# Recognition of a cupin domain by a helix, a loop and a strand

The target was a cupin type-2 domain-containing protein from Pseudomonadota, possibly represented here by a single domain.

Target sequence: MSKTARYQGPLPLDQAKSKFVLTPLEDNRFHRDGPRANVEYRDLGMADASRGRISAKHIRAVQPFGRETGWHWHDMTAHFVYVLKGWVEFKFDGMPEPVTVVAGSCLSQPAGVAHNVIRQSDDLELIEINTPADYVTVECSL

Starting minibinder, 63 residues: MKILSRKEARRVFLRILRRLRSPDRYKRVLRVFRLLFGKGRRRFSKSPIRVTFPDGTIIVFKV

Here is the predicted structure of the unmutated complex.
């Protein structure tokens, strides 16, 4: 964190659970090492800042959507998506119709519900937040 | 990577559970275990199932 301001003031509650972290773009760049080949991922520093309680990522499309992600689920307690630009369409196990989330909209996914991204716009950008930061992923067929 | 039988995968999963030190992680992983190996499995129709743990460990098994 060579360019990050070091906070030295009092912390209000519990330093064991959180700390000050600034995540400038030049220090946490987008990368393509995530599960979806058509998007880039940027770690927003929340896993470190929350000492493992929250993960947040900025996800953006970098090439056309080619195929569905496939059905999968996670052992998260919360899973939140906020769409910044474009749109994304999901299928969820237990819902008969797809769900389209457009820019300015957000989605909270129930814990352990299998989902599949079936379509998205070429300009999609979104924030994904989950608790806890680490979790198990199960890939399955429905 | 080998595709395990359901019985083999269950044993490996239990071994992972016994090594977890965090009560919160243990509870969550135990819930995954129950969903995958408990009676009346309801989430999956076809093999194989692939489980990826936070440390990168992967288990692939037959239904």
């Amino acid at each position: 964190m060579s360019k990050t301001a070091r906070y030295q003031g009092p912390l209000p509650l519990d330093q064991a659970k959180s700390k000050f972290v600034l995540t400038p773009l030049e220090d946490n760049r987008f990368h393509r090492d995530g599960p979806r080949a058509n998007v880039e991922y940027r770690d927003l520093g929340m896993a470190d800042a929350s000492r493992g309680r929250i993960s947040a990522k900025h996800i953006r499309a970098v090439q056309p959507f080619g195929r569905e992600t496939g059905w999968h689920w996670h052992d998260m307690t919360a899973h939140f998506v906020y769409v910044l630009k474009g749109w994304v369409e999901f299928k969820f196990d237990g819902m008969p119709e797809p769900v389209t989330v457009v820019a300015g909209s957000c989605l909270s996914q129930p814990a352990g519900v299998a989902h599949n991204v079936i379509r998205q716009s070429d300009d999609l950008e979104l924030i994904e937040i989950n608790t806890p930061a680490d979790y198990v992923t199960v890939e399955c067929s429905l | 990577m080998k595709i395990l039988s359901r019985k083999e995968a269950r044993r490996v999963f239990l071994r992972i559970l016994r090594r977890l030190r965090s009560p919160d992680r243990y509870k969550r992983v135990l819930r995954v275990f129950r969903l995958l190996f408990g009676k009346g499995r309801r989430r999956f129709s076809k093999s194989p199932i692939r489980v990826t743990f936070p440390d990168g460990t992967i288990i692939v098994f037959k239904v």

The site centred on the target's C-terminal stretch, P132 to L142, together with W73 and D75. The binder's second helix faced target W73, D75 and D134, the following loop met C140 and S141, and its first strand paired with the target backbone at T137 and E139.

All structures and outcomes were computed rather than measured, with each change judged by how a predictive model rated the interface. Each mutant was made from the best design so far, called the reference, and compared with it. Substitutions were discarded unless stated otherwise.

## The paired strand and its surroundings

The first mutant, R43->M with T52->E, was predicted to be very harmful. Binder R43 lost a marginal contact with target L142, while E52 kept the backbone hydrogen bond to target T137. A new carboxylate near target E139 may have been unfavorable, but the contacts alone did not explain the drop.

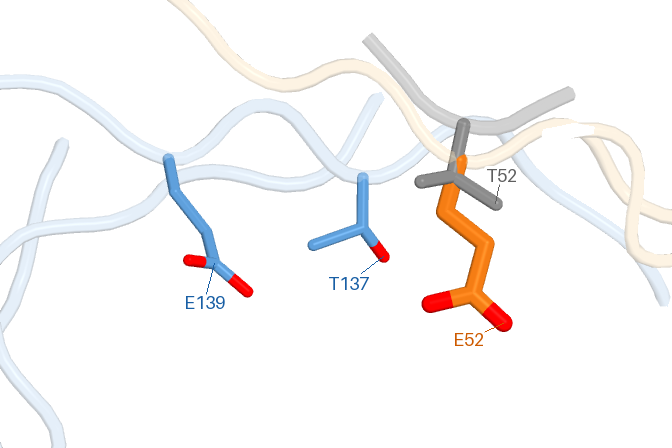
T52->E beside target T137 and E139, with the old side chain gray, the new one orange and target residues blue. Only one of the repeated predictions is pictured each time, with dashes for its possible hydrogen bonds; the discussion ignores those that don't recur across predictions.

K46->L with T52->K was expected to reduce affinity. The backbone bond at binder position 52 again survived, but L46 gave up the lysine's contact with target S141, and binder R28 lost its salt bridge to target D134. Either loss could have contributed.

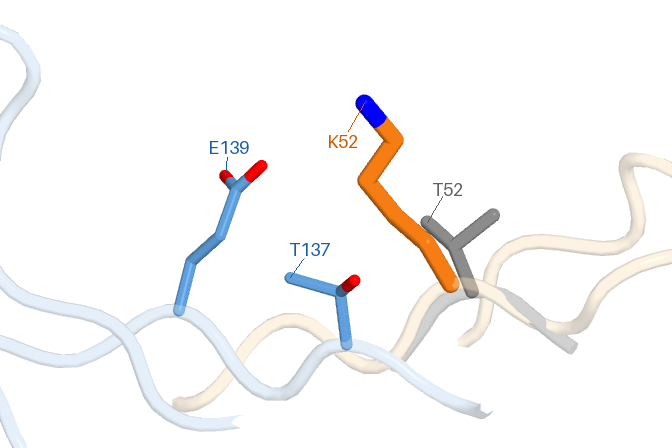
T52->K with target T137 and E139.

Combining L36->Y and R50->M was predicted to be severely harmful. Binder L36 had grazed target W73 and V138, and R50 had lain against target E139, their backbones hydrogen-bonded. The mutant could not be placed reliably on the target, leaving the cause unresolved.

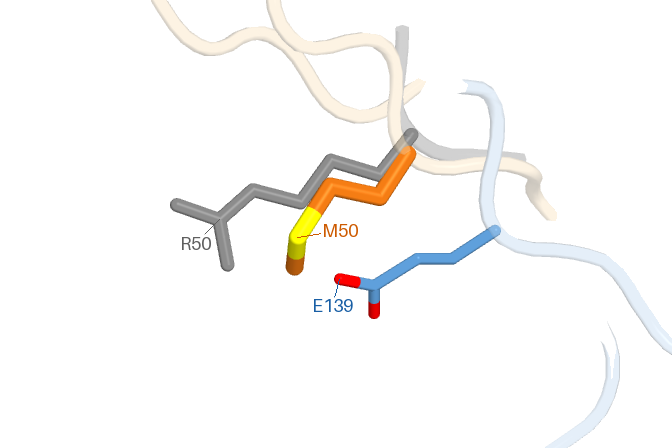
R50->M with target E139.

## The helix and the surface around the aspartates

R28->E with R31->L was expected to reduce affinity sharply. Binder R28 had formed salt bridges with target D75 and D134 and rested against P132, whereas E28 put a negative charge beside D75. Binder R25 moved its salt bridge from D134 to D75. Since position 31 had no stable contact in either form, charge reversal at 28 was the likelier cause.

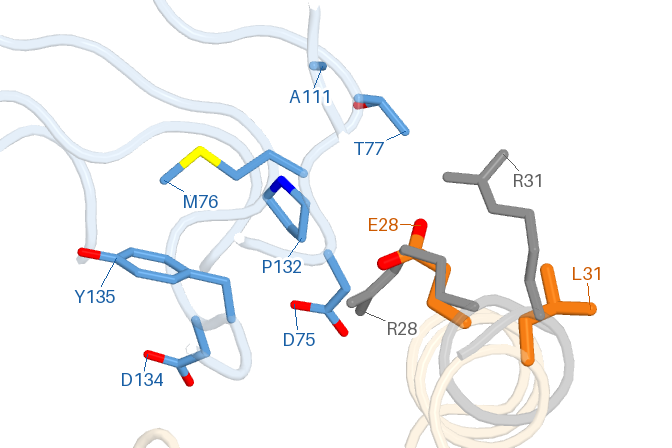
R28->E and R31->L among target residues including D75, P132 and D134.

The pair V29->Y and I49->V was predicted to be helpful. On the binder helix, V29 had only brushed target D75 and V136, but the larger tyrosine packed against V136. Strand position 49 stayed in marginal contact with target V138 and E139, suggesting that the gain came from the ring covering nonpolar surface, though neither substitution was tested alone. Both entered the reference.

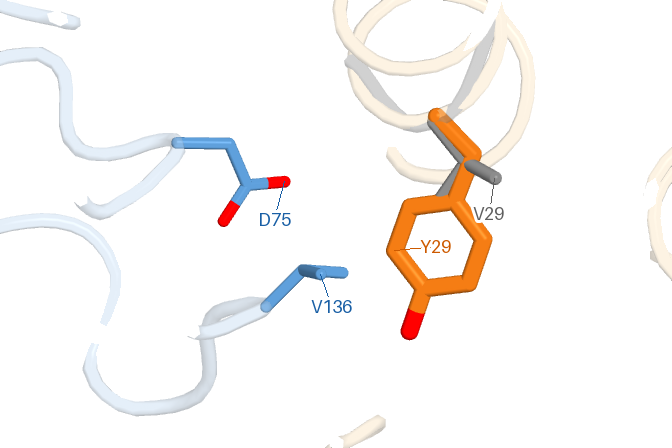
V29->Y with target D75 and V136.

Y29->V, K46->P and P48->T together were expected to reduce affinity greatly. The reversion removed the packing against target V136, consistent with a useful role for tyrosine. However, binder position 46 also lost a slight contact with target S141, and relocating a proline could have reshaped the loop.

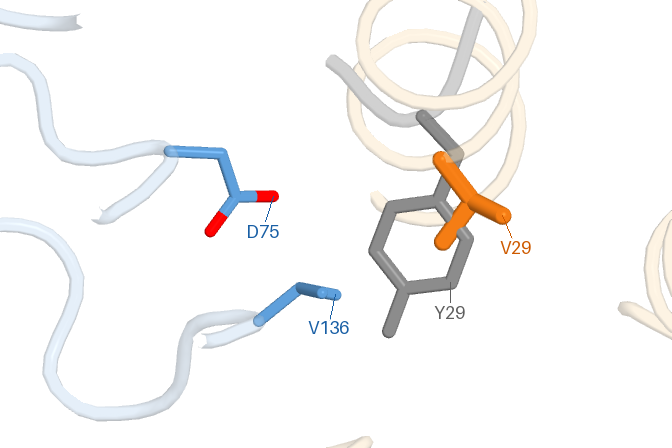
Y29->V with target D75 and V136.

For R25->K with L35->E, the prediction was enhanced affinity, and both were carried forward. These helix positions kept their partners: K25 formed a salt bridge with target D134, and E35 lay against target W73. Binder R28 gained packing against target D75, but otherwise the contacts offered little explanation.

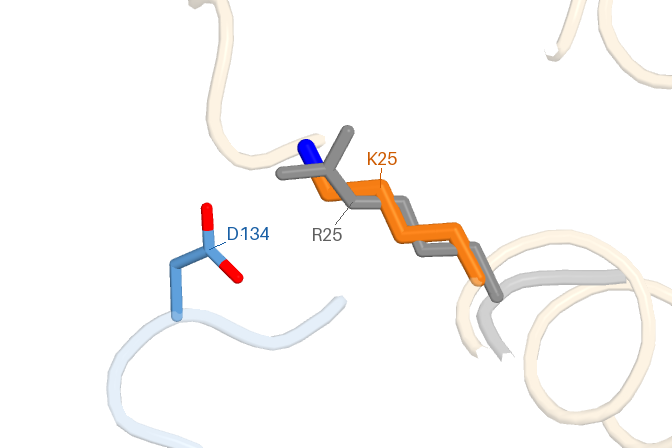
R25->K with target D134.

## The loop and the flanking contacts

I3->V, P23->E and F44->Y were jointly predicted to be helpful, and this mutant became the reference. Binder positions 3 and 23 made no lasting target contact before or after. In the loop, Y44 preserved the ring's packing against target C140, reached L142 and formed a hydrogen bond with W73, while binder L36 settled against target V138. The added hydroxyl was a plausible source of the gain, although its effect was not isolated.

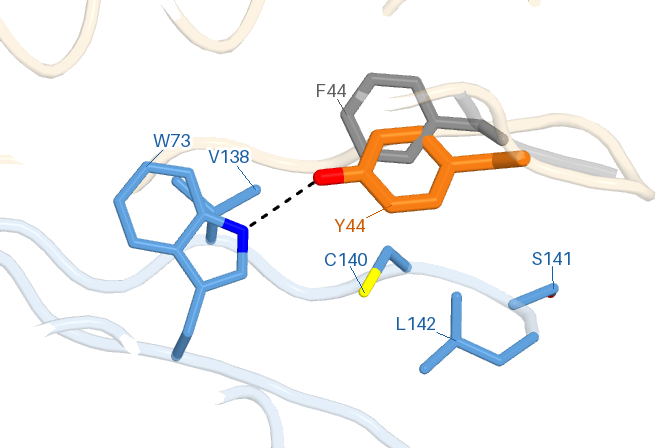
F44->Y with target W73, V138, C140, S141 and L142.

The mutant carrying R42->M, Y44->V and V49->H was predicted to be very harmful. In the reference, binder R42 lay against target W73 and hydrogen-bonded to the backbone of G112, while V49 only skimmed the target strand. No dependable arrangement emerged for the mutant, possibly because it lacked the hydrogen-bonding groups of both R42 and Y44.

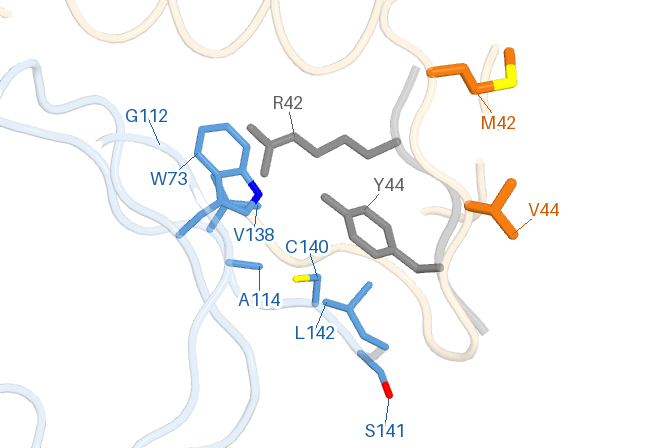
Y44->V and R42->M with target residues including W73, G112, C140 and L142.

K25->R with P48->E was expected to reduce affinity. Arginine at 25 had bridged to target D134 in earlier designs but now found no steady partner. Binder position 48 remained at the fringe of target E139, where glutamate might have been repelled. Binder L36 and P54 also lost their packing against target V138 and V136, respectively, suggesting a wider shift.

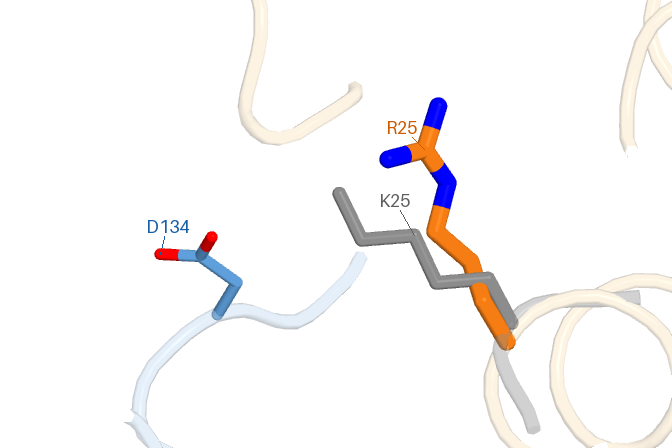
K25->R with target D134.

Y44->W with F53->V was predicted to be harmful. Tryptophan retained contact with target C140 but lost the tyrosine's hydrogen bond to W73 and its packing against L142. On the binder strand, the smaller V53 no longer reached target V136. Both changes plausibly loosened the fit.

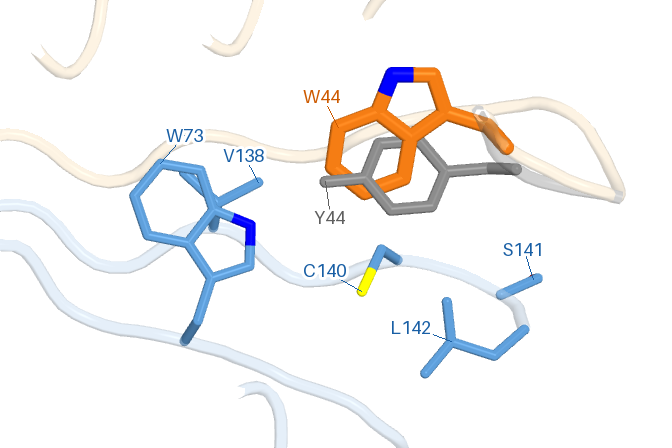
Y44->W with target W73, V138, C140, S141 and L142.

With R42->T and V49->S, affinity was expected to fall steeply. The short threonine lost the arginine's contacts with target W73 and G112, and S49 lost the valine's faint contact with the target strand. Binder K46 gained packing against target S141, but L36 left target V138. Position 42 may have needed arginine's reach, although the serine could also have mattered.

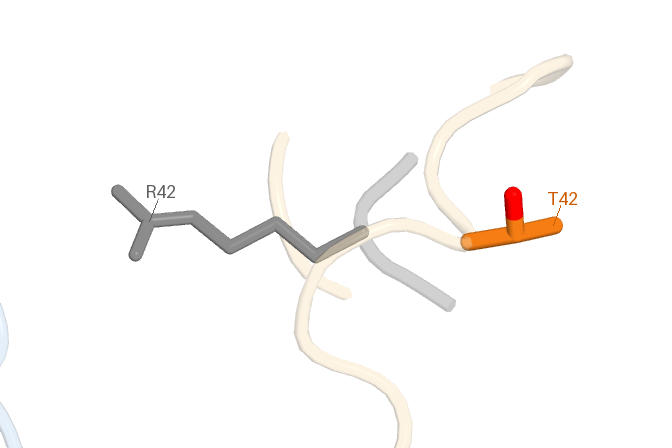
R42->T, with the old binder laid onto the new pose and no target residue near enough to be drawn.

The loop substitutions Y44->A, S45->T and K46->H were predicted to be harmful. A44 merely grazed target S141 in place of the tyrosine's contacts, while positions 45 and 46 stayed peripheral. Although unchanged, binder R42 lost its hold on target W73 and G112, which suggested that the loop's contacts depended on one another.

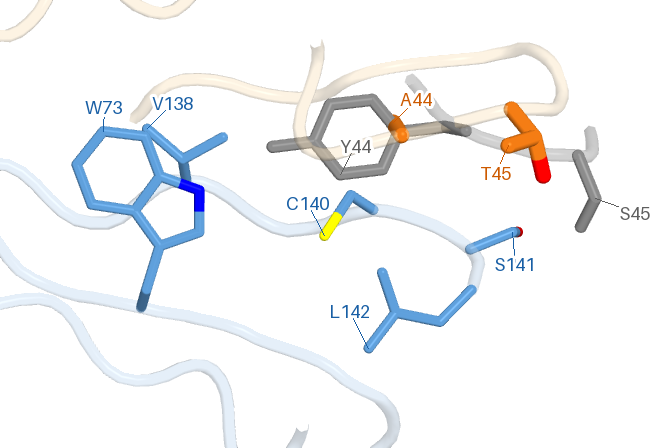
Y44->A and S45->T with target W73, V138, C140, S141 and L142.

## Across the helix face and strand edge

R28->N with R42->W was expected to reduce affinity substantially. Neutral N28 touched target D134 and hydrogen-bonded to its backbone, but could not replace the salt bridges to D75 and D134. W42 found no stable contact, and binder Y44 lost its hydrogen bond to target W73. The damage could have arisen at either substituted position.

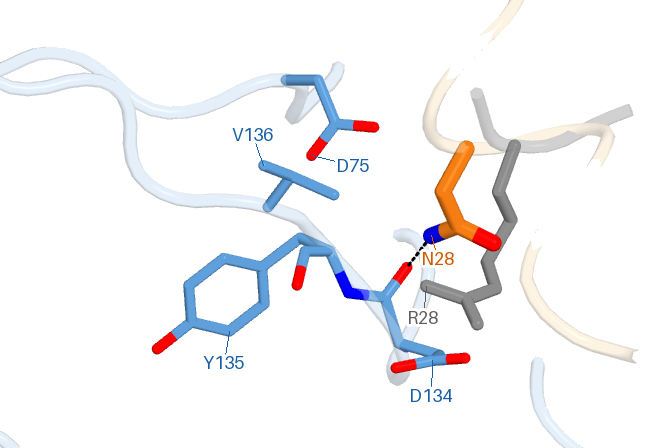
R28->N with target D75, D134, Y135 and V136, with the old binder laid onto the new pose.

On the strand, R50->L with T52->D was predicted to be highly harmful. Both original residues had made backbone hydrogen bonds to the target, and in this reference R50 also formed a salt bridge with target E139. The mutant's placement was uncertain, but removing a positive charge and adding a negative one near E139 probably suited this edge poorly. Aspartate also tends to disfavor strands.

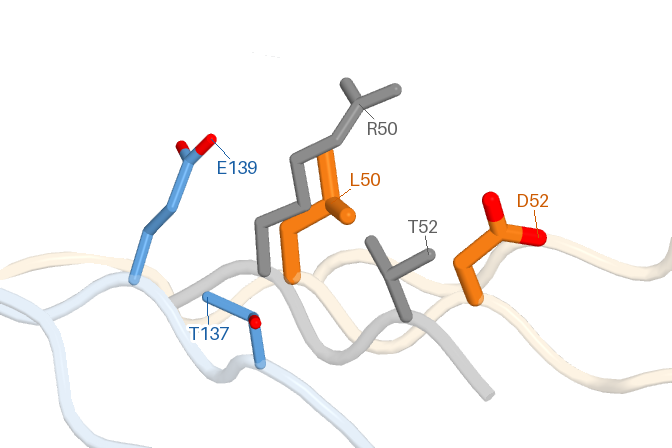
R50->L and T52->D with target T137 and E139.

V32->H with S45->V was expected to cause a large reduction in affinity. Binder V32 had nestled against target W73, D75 and V136, which the bulkier, more polar histidine only brushed. Binder E35 and R42 also left W73, and L36 left V138, as though the helix no longer seated properly. Position 45 lost only slight contacts with target S141 and L142, though its contribution could not be excluded.

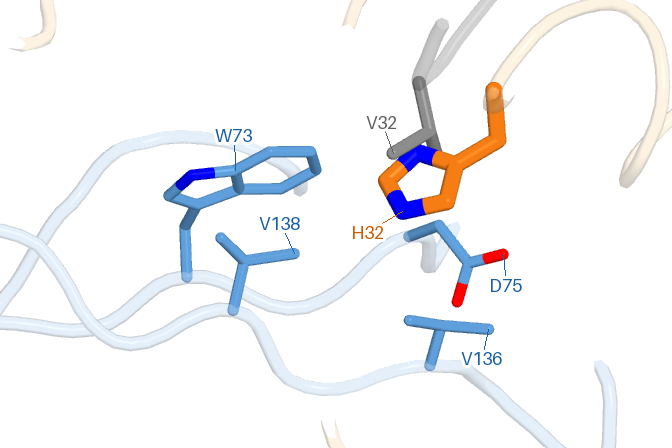
V32->H with target W73, D75, V136 and V138.

## The interface as a whole

The best design was the reference that carried I3->V, P23->E, R25->K, V29->Y, L35->E, F44->Y and I49->V. It was predicted to be far better than the starting design, and its interface was modelled with confidence.

Final sequence: MKVLSRKEARRVFLRILRRLRSEDKYKRYLRVFRELFGKGRRRYSKSPVRVTFPDGTIIVFKV

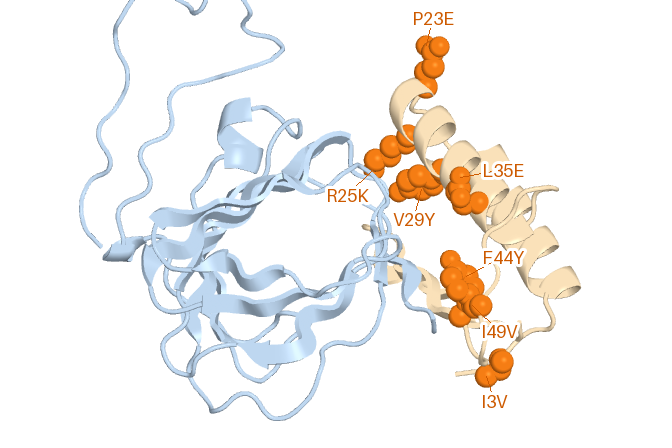
The final complex, with the target pale blue, the binder pale orange and side chains that differ from the start as orange spheres.

On the binder helix, the predictions favored positive charge facing the target's aspartates, with R28 bridging D75 and D134 and K25 reaching D134. Beside these, they favored a compact nonpolar V32 and an aromatic Y29 against target V136, with binder E35 and L36 covering target W73 and V138.

In the loop, they favored side chains that could both pack and hydrogen-bond: R42 at target W73 and G112, and Y44 at W73, C140 and L142. Along the strand, the preferred arrangement paired the backbones of binder R50 and T52 with target E139 and T137, while nonpolar V51, F53 and P54 lay against V138 or V136.

The predictions disfavored mutants with acidic residues near target D75 or E139, a bulky polar residue at binder position 32, or replacements for R28, R42, Y44, R50 or T52. Because substitutions always came in groups, these preferences were better supported as a pattern than as rules for single positions.